The target is a bacterial DUF5615 domain-containing protein.

Target sequence: MKIWVDAQLPPTLASWLTETFGLEASALRDLGLRDAQDMEIFGAARAENVVIITKDSDFIDLVCRLGSPPQILWLTCGNVTNRNLRKLLMATLPNALEQLQQGEMIVEITNTP

Starting antibody Fv, with heavy (HC) and light (LC) chains each numbered sequentially: VH: QVQLQESGPGLVKPSETLSLTCTVSGFSITENVWHWVRQAPGKGLEWLGVIWGGGNTRYNTPFTSRLTISVDTSKNQFSLKLSSVTAADTAVYYCARTISGAFDHWGQGTLVTVSS VL: EIVLTQSPDFQSVTPKEKVTITCRASQSISFYLHWYQQKPDQSPKLLIKHISTLESGIPSRFSGSGSGTDFTLTINSLEAEDAATYYCQQFNFFLDTFGQGTKLEIK

The predicted pose of the binder on its target:
Amino acid sequence: MKIWVDAQLPPTLASWLTETFGLEASALRDLGLRDAQDMEIFGAARAENVVIITKDSDFIDLVCRLGSPPQILWLTCGNVTNRNLRKLLMATLPNALEQLQQGEMIVEITNTP
Amino acid sequence: QVQLQESGPGLVKPSETLSLTCTVSGFSITENVWHWVRQAPGKGLEWLGVIWGGGNTRYNTPFTSRLTISVDTSKNQFSLKLSSVTAADTAVYYCARTISGAFDHWGQGTLVTVSS
Amino acid sequence: EIVLTQSPDFQSVTPKEKVTITCRASQSISFYLHWYQQKPDQSPKLLIKHISTLESGIPSRFSGSGSGTDFTLTINSLEAEDAATYYCQQFNFFLDTFGQGTKLEIK
Repeated sequence: MKIWVDAQLPPTLASWLTETFGLEASALRDLGLRDAQDMEIFGAARAENVVIITKDSDFIDLVCRLGSPPQILWLTCGNVTNRNLRKLLMATLPNALEQLQQGEMIVEITNTP
Repeated sequence: QVQLQESGPGLVKPSETLSLTCTVSGFSITENVWHWVRQAPGKGLEWLGVIWGGGNTRYNTPFTSRLTISVDTSKNQFSLKLSSVTAADTAVYYCARTISGAFDHWGQGTLVTVSS
Repeated sequence: EIVLTQSPDFQSVTPKEKVTITCRASQSISFYLHWYQQKPDQSPKLLIKHISTLESGIPSRFSGSGSGTDFTLTINSLEAEDAATYYCQQFNFFLDTFGQGTKLEIK
């Protein structure tokens, strides 16, 4: 499972995902997609069959209209510190990854401790 | 300094539950990824399961019906319970941490013998 | 399920020789293959992570390589202290498994 981290998320999140969950994760800025339009990012993500982690509902709209791949991990937790985001993901991401592996197009993570 | 230390009974009767605790110092239990690995005498390493600091678990397929891994955040500990043990469960049990999928820290290991 | 098969199971080796241990995966795996050394009555010790990255404090005579299904651990000029059992290991979020081990003994 490949994961792309949207540019609005903390710059260190991709490395943290690799360290904590053993995931192949990359930040969009490191892929040269920092300033790309959402449709361009979506198309590249489809070609690579990746999961996009994002706060942006535009990717939700795209996958609903165009279908998977890519799959979307949608963060609706609002503005949180990097530490609090990591605590949230430590509690919720294992179950979210299982749902994505089972074929869910969209998995939402909210502010639930 | 990170230290992992296994503790629990060294002798367990057949059909009973094997119970071990790993006490962690130097890292926060809730911010890390914790594993149990065992090694039967003269045999190789066998991965049992993982617990993420948030409480989620995954178990190796042969153990899914018998294994429970849990955390106690107040004591900075995680634990293993293996039910319905037989002589085949006699092994050295290690607790361990992974970073980037690699086991970078291991406990000393504790031998558990299943015998009547 | 991914099975890791090491070769050989056992090897008697002479100091200063080059030693190669192989690990074969039943399915193609990405970069999450690691190598461990275990001496008698000791815990395993991480040698190499992510196929080829040497862990801090490990002598440079150890190296790792490979891709896809075929991976190797190489000891370039074996020393007597390298007598041990060596394990390959794969972990990703969905699966963790060890090879069966390769025991090296000094002739």

All structures and outcomes described here are computed predictions, not measurements, and real binding may differ.

## Design 1: HC E31L and HC N56R

In the starting design, HC E31 in CDR-H1 forms a salt bridge with target R83. HC N56 in CDR-H2 rests on target P94 and hydrogen-bonds to target N95 and the A91 backbone. With HC E31L and HC N56R, the Fv is predicted to be a much poorer binder, so the starting design remains the current lead. No reliable pose emerges. Leucine cannot form the salt bridge, and arginine may be too long to reproduce the asparagine's hydrogen bonds, but their effects cannot be separated.

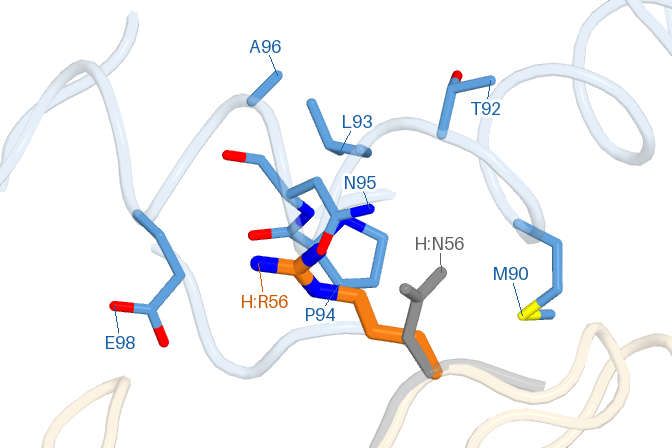
HC N56R overlaid on the starting pose near target P94, N95 and E98, with the old side chain gray, the new one orange and target residues blue. These views use one predicted model apiece and draw its polar contacts as dashes; a bond that most other predictions lack is treated as absent in the text.

## Design 2: LC F31Y and LC F93M

LC F31 in CDR-L1 lies against target E24, while LC F93 in CDR-L3 covers target P94, L97 and E98. When introduced together, LC F31Y and LC F93M are expected to impair binding. The variant's placement is uncertain. Flexible methionine may cover the helical surface less well than a flat ring, or the added hydroxyl at LC 31 may be poorly accommodated.

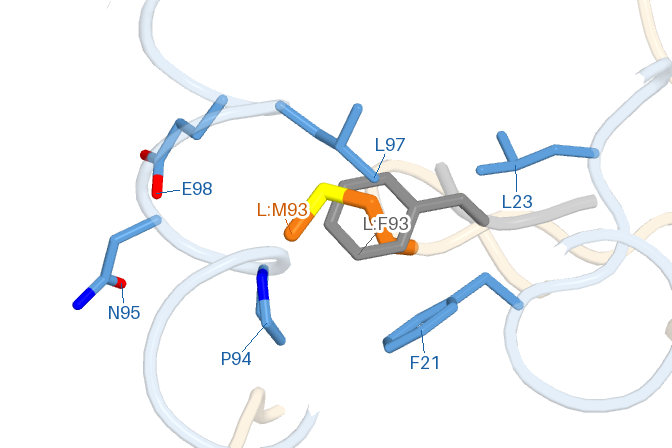
LC F93M beside target F21, L23, P94, L97 and E98.

## Design 3: HC N32D and LC F31I

HC N32 in CDR-H1 only grazes target M90, and the LC F31 ring contacts target E24. Introduced into the current lead, HC N32D and LC F31I produce a predicted loss in binding. New contacts cannot be assigned reliably. Both designs that replace LC F31 fare worse, which suggests a preference for phenylalanine, although each carries a second mutation that could be responsible.

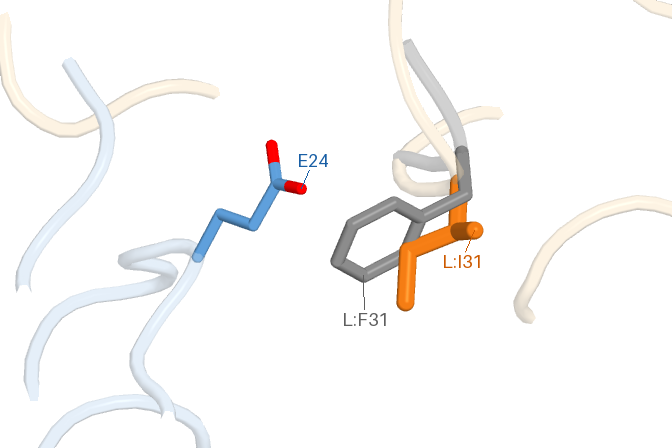
LC F31I next to target E24.

## Design 4: HC E31W and HC G54V

HC E31W replaces the salt-bridge partner of target R83, and HC G54V adds a side chain where CDR-H2 skims target M90 and A91. With this pair, modelled binding drops sharply. The complex has no well-defined arrangement. Loss of the charge pair, the bulk of tryptophan or crowding by valine could each contribute.

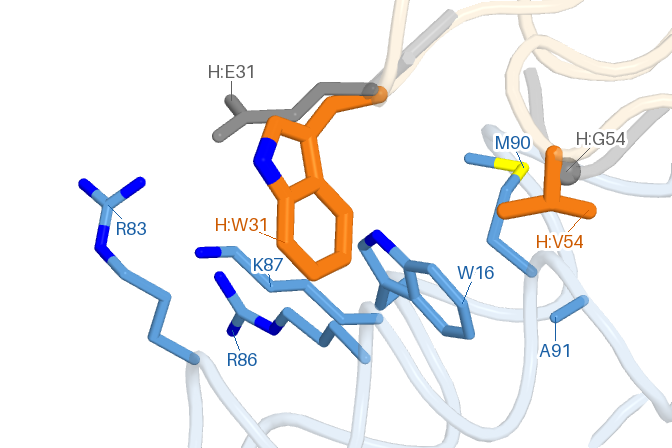
HC E31W and HC G54V overlaid on the starting pose near target R83, K87, M90 and A91.

## Design 5: LC F91H

LC F91 in CDR-L3 makes only marginal contact with target F21. LC F91H gives a better predicted binder than the current lead and is carried forward.

The histidine lies against target G22 and hydrogen-bonds to the backbone of target F21 and G22. It probably helps by keeping a flat ring while offering polar atoms to a loop backbone that phenylalanine cannot satisfy. Other contacts shift as well: LC Y32 trades target T18 for E24, LC F93 gains target L23, LC F94 gains target E98, and HC W52 loses target M90.

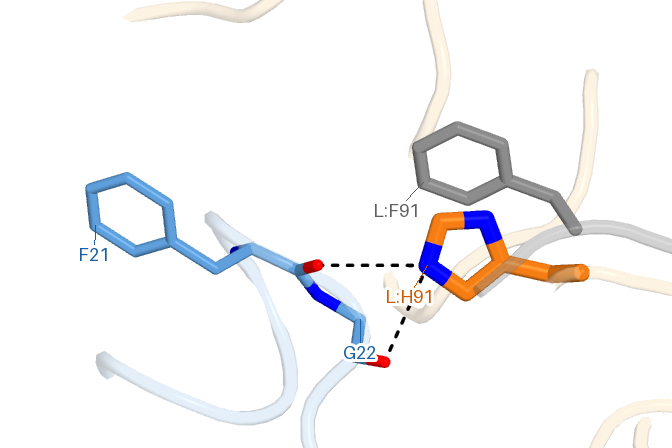
LC F91H beside target F21 and G22.

## Design 6: HC S100N and LC F94Y

HC S100 in CDR-H3 forms a backbone-to-backbone hydrogen bond with target E19, and LC F94 in CDR-L3 sits against target M1, L97, E98 and Q101. When combined in this binder, HC S100N and LC F94Y are predicted to impair binding severely. No dependable pose is obtained. Each mutation enlarges a contacting residue, and this design alone cannot show which is harmful.

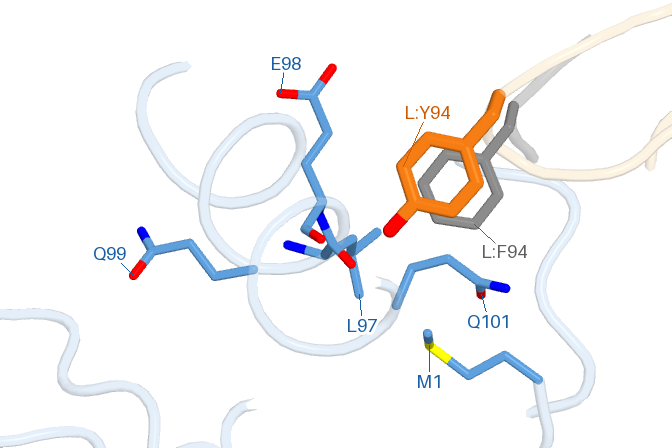
LC F94Y in the double mutant, with target M1, L97, E98 and Q101.

## Design 7: LC F94Y

Here the only change is a hydroxyl on the LC F94 ring, which contacts target M1, L97, E98 and Q101. On its own, LC F94Y produces a large loss in computed binding. The interface is again unresolved. The ring tip probably occupies a snug, largely nonpolar spot, where a hydroxyl would either clash or shed its water without finding a hydrogen-bond partner.

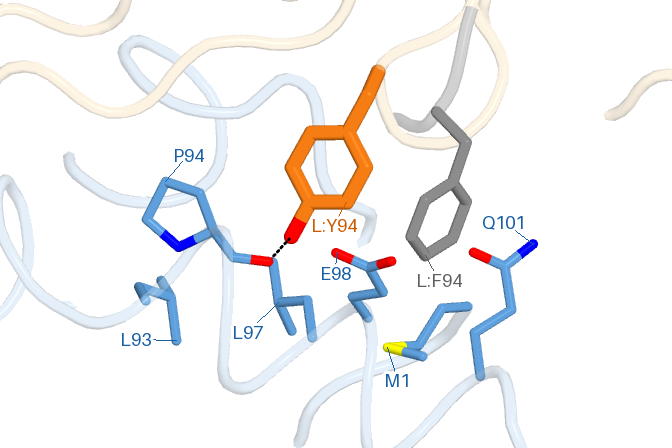
LC F94Y among target M1, P94, L97, E98 and Q101.

## Design 8: HC G53W

HC G53W places the largest side chain at a CDR-H2 glycine that just brushes target M90. Binding falls steeply, according to the prediction. The Fv cannot be positioned with confidence. A sparse contact need not mean free space: glycine may let this loop approach the target helix closely or adopt a shape that tryptophan disfavors.

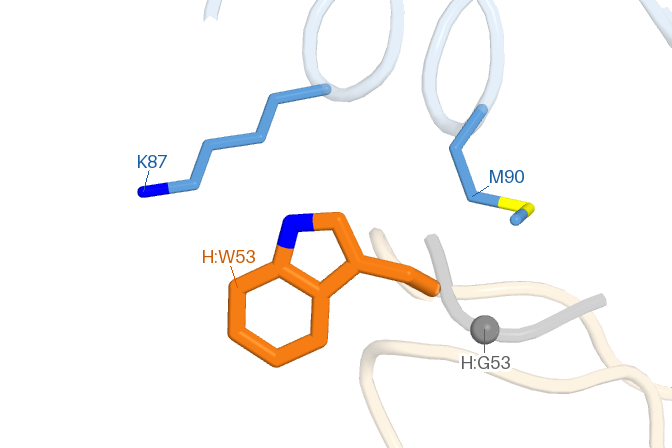
HC G53W near target K87 and M90.

## Design 9: LC F93N and LC F94W

In the current lead, LC F93 covers target F21, L23, P94 and L97, and LC F94 meets target M1, L97, E98 and Q101. LC F93N with LC F94W is expected to make a far poorer binder. The prediction settles on no binding mode. Asparagine likely leaves a hydrophobic patch uncovered, while tryptophan may overfill the neighboring site; either could account for the loss.

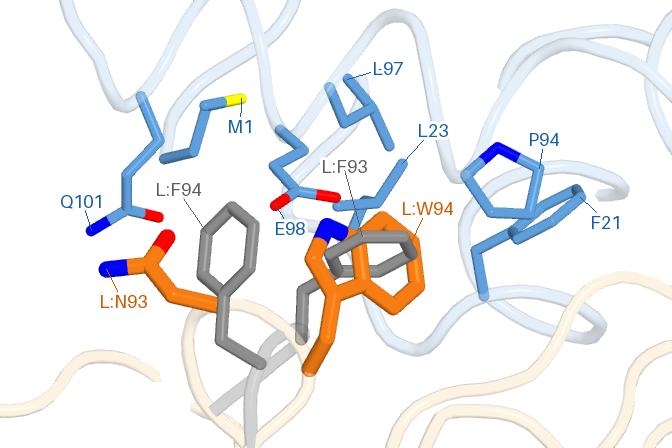
LC F93N and LC F94W with target M1, F21, L23, P94, L97 and Q101.

## Design 10: HC S100K

HC S100 engages target E19 through the backbones of both residues. When introduced into this binder, HC S100K greatly impairs predicted binding. No trustworthy contacts can be read from the result. Lysine might seem a natural partner for the glutamate, but backbone pairing requires a close approach, which a long side chain may obstruct.

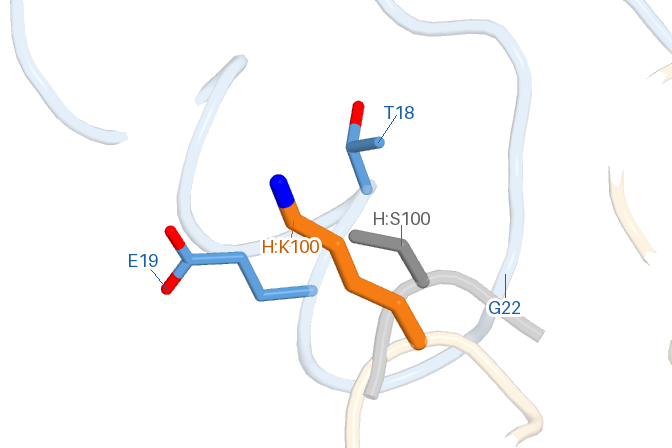
HC S100K beside target T18, E19 and G22.

## Design 11: HC S100N

HC S100N, now alone, is a smaller and uncharged change to the serine that pairs with the target E19 backbone. Introduced into the current lead, it produces a large predicted loss in binding. The pose is once more uncertain. Since lysine and asparagine both fare badly, size or local loop shape is a likelier cause than charge. Each mutation of design 6 is thus damaging by itself.

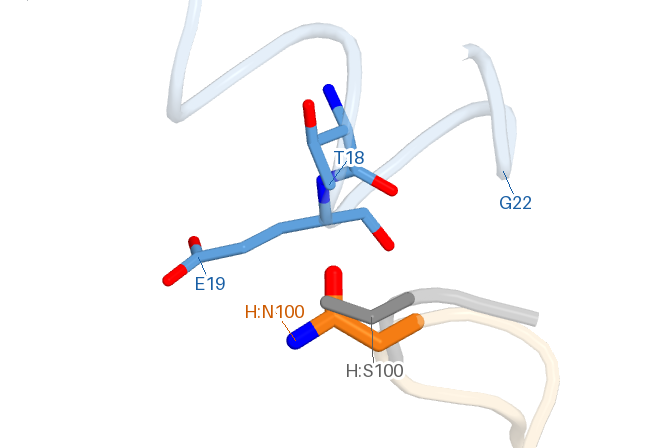
HC S100N beside target T18, E19 and G22.

## Design 12: HC W52L

HC W52L shrinks the CDR-H2 residue that spans target F21 and P94. Modelled binding drops markedly. The variant has no clear docking geometry. Leucine is still hydrophobic, but it probably lacks the reach and broad face with which tryptophan bridges these separate helical segments.

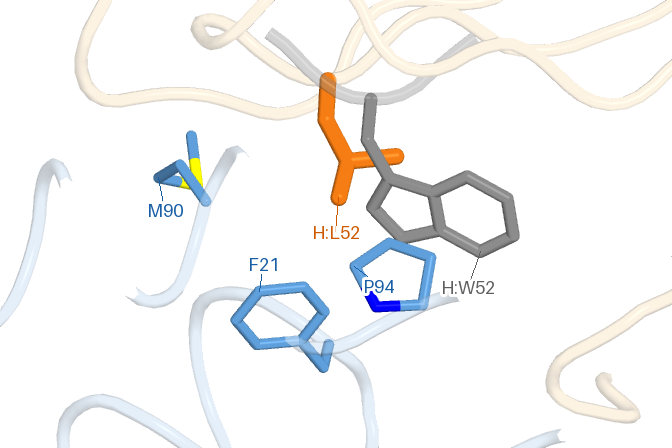
HC W52L facing target F21, M90 and P94.

## Design 13: LC N92D

LC N92 lies in CDR-L3 between LC H91 and LC F93 but makes no persistent contact with the target. With LC N92D, the Fv is predicted to bind better, and it becomes the current lead. The aspartate has no persistent target contact either, so contacts do not explain the gain. An indirect effect on loop conformation or overall charge is possible.

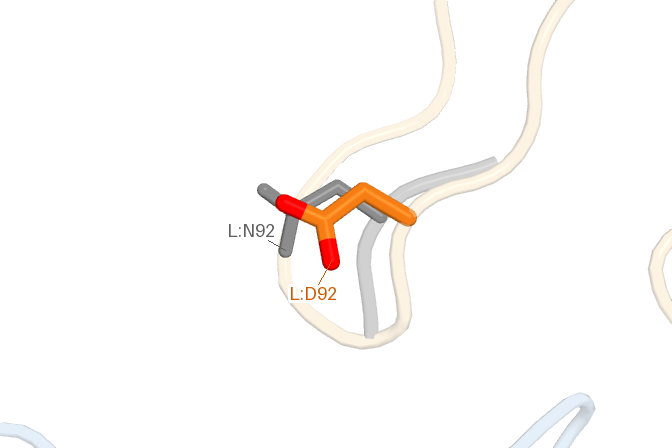
LC N92D, with no target residue close enough to be drawn.

## Design 14: HC T30M

HC T30 in CDR-H1 lightly touches target M90. When added to this binder, HC T30M is expected to weaken binding. Methionine makes the same glancing contact, and elsewhere HC N56 regains its hydrogen bond to the target A91 backbone. These contacts do not account for the decline, though they suggest that the longer hydrophobic side chain finds no additional surface.

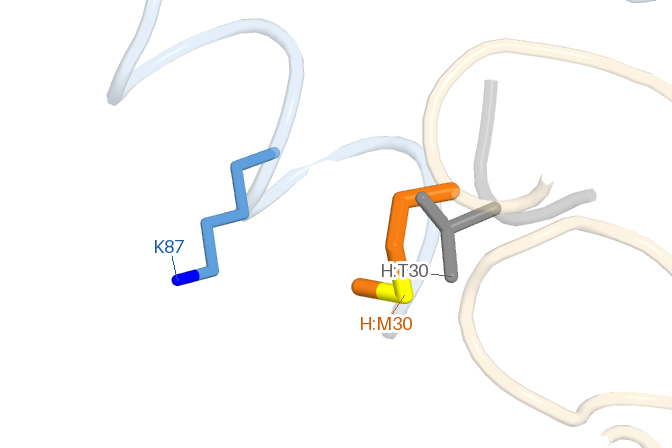
HC T30M near target K87.

## Design 15: HC W52L with LC D92 present

In the current lead, which now includes LC N92D, HC W52 contacts target M90 as well as F21 and P94. In this background, HC W52L produces a large loss in computed binding. No reliable pose is found. The agreement with design 12 supports a need for the large aromatic surface, whether LC 92 is asparagine or aspartate.

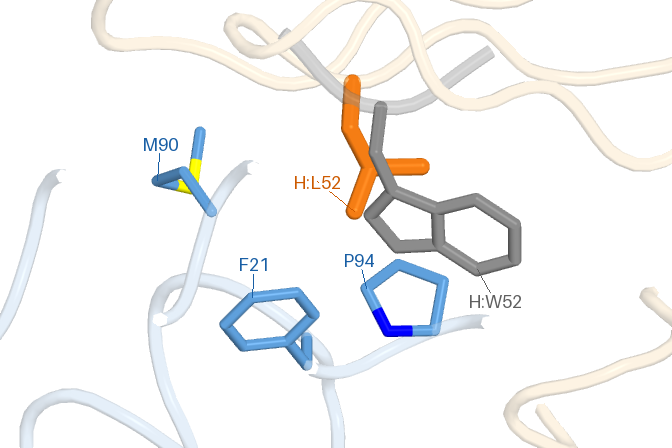
HC W52L in the LC D92 background, with target F21, M90 and P94.

## Design 16: HC G53D and LC Y32I

HC G53 sits at the edge of target M90. LC Y32 in CDR-L1 lies over target G22 and L23 and hydrogen-bonds to the backbone of the latter. With HC G53D and LC Y32I, predicted binding falls far below that of the current lead. The interface is left undefined. Aspartate may crowd or distort CDR-H2, as suggested for tryptophan, while isoleucine gives up both the ring and its hydrogen bond. Neither effect is isolated here.

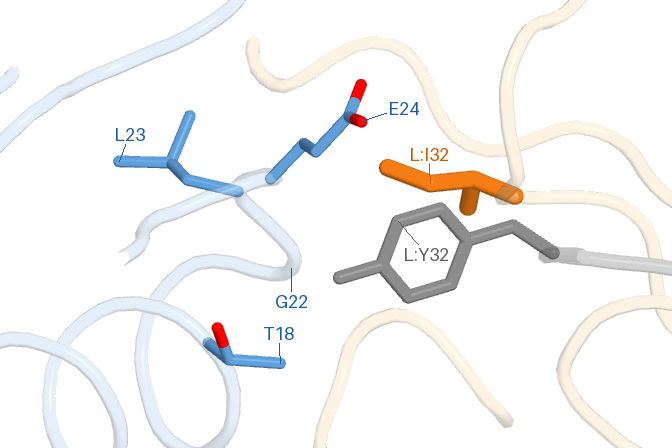
LC Y32I against target T18, G22, L23 and E24.

## Design 17: LC F93D

LC F93 occupies the nonpolar patch formed by target F21, L23, P94 and L97. LC F93D is predicted to give a much poorer binder than the current lead. Its contacts cannot be determined, but a short, charged side chain would likely be costly to bury there. The methionine and asparagine variants, though paired with other mutations, are consistent with a preference for an aromatic ring.

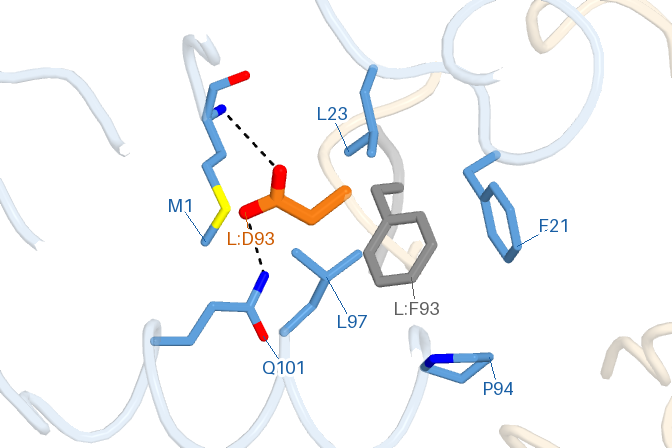
LC F93D among target F21, L23, P94 and L97.

## Design 18: HC T98L and LC Y32F

HC T98 in CDR-H3 has no lasting target contact, whereas LC Y32 rests on target G22 and L23 and hydrogen-bonds to the target L23 backbone. When introduced together, HC T98L and LC Y32F greatly improve predicted binding, and both are kept.

HC L98 now reaches target F21. LC F32 loses the hydrogen bond but lies more broadly across target T18, G22, L23 and E24. Leucine plausibly extends the hydrophobic enclosure of target F21, while removing the hydroxyl may let the LC ring settle more closely on the loop. The gain cannot be assigned to either mutation alone.

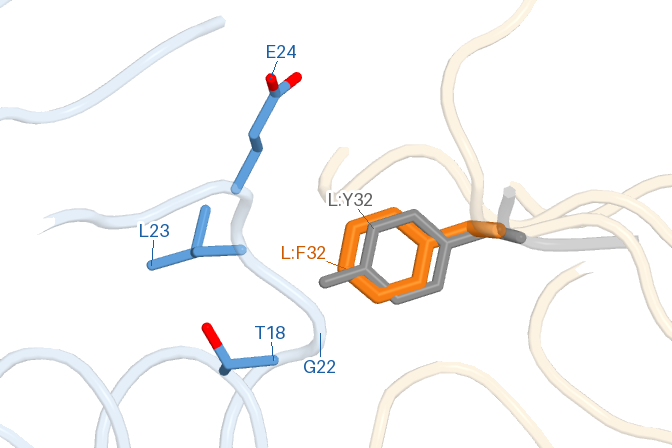
LC Y32F against target T18, G22, L23 and E24.

## Final design and target preferences

Design 18 is the best overall and is predicted to bind far better than the starting Fv, with a confidently modelled interface. It carries HC T98L, LC Y32F, LC F91H and LC N92D.

Final sequence: VH: QVQLQESGPGLVKPSETLSLTCTVSGFSITENVWHWVRQAPGKGLEWLGVIWGGGNTRYNTPFTSRLTISVDTSKNQFSLKLSSVTAADTAVYYCARLISGAFDHWGQGTLVTVSS VL: EIVLTQSPDFQSVTPKEKVTITCRASQSISFFLHWYQQKPDQSPKLLIKHISTLESGIPSRFSGSGSGTDFTLTINSLEAEDAATYYCQQHDFFLDTFGQGTKLEIK

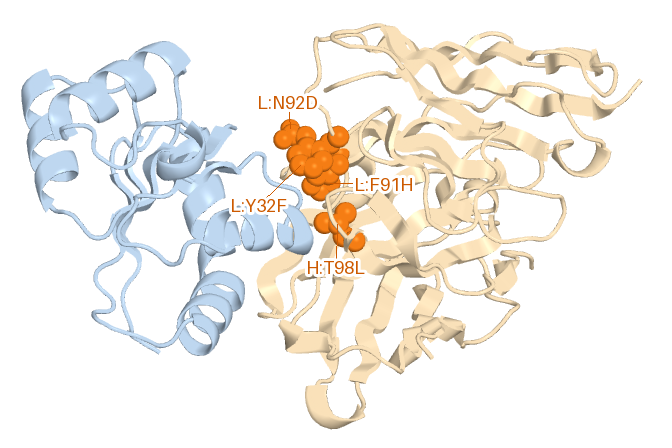
The final complex, with the target pale blue, the binder pale orange and side chains that differ from the start as orange spheres.

The predictions favor closely fitted hydrophobic coverage around target F21, L23, P94 and L97, supplied by tryptophan at HC 52 and phenylalanines at LC 93 and LC 94. Leucine at HC 98 and phenylalanine at LC 32 are favored as a pair. Along the target backbone from E19 to G22, the preferred partners are a hydrogen-bonding histidine at LC 91 and a small serine at HC 100. Aspartate at LC 92 helps without a steady contact.

The final model also places HC V33 on target T20 and M90, HC N56 on target A91 and P94, HC R58 in a salt bridge with target E98, and LC S30 and LC F31 at target E24, although none is varied alone.

The predictions disfavor shrinking HC W52, placing a negative charge at LC 93, adding a hydroxyl to LC F94, and enlarging HC T30, HC G53 or HC S100.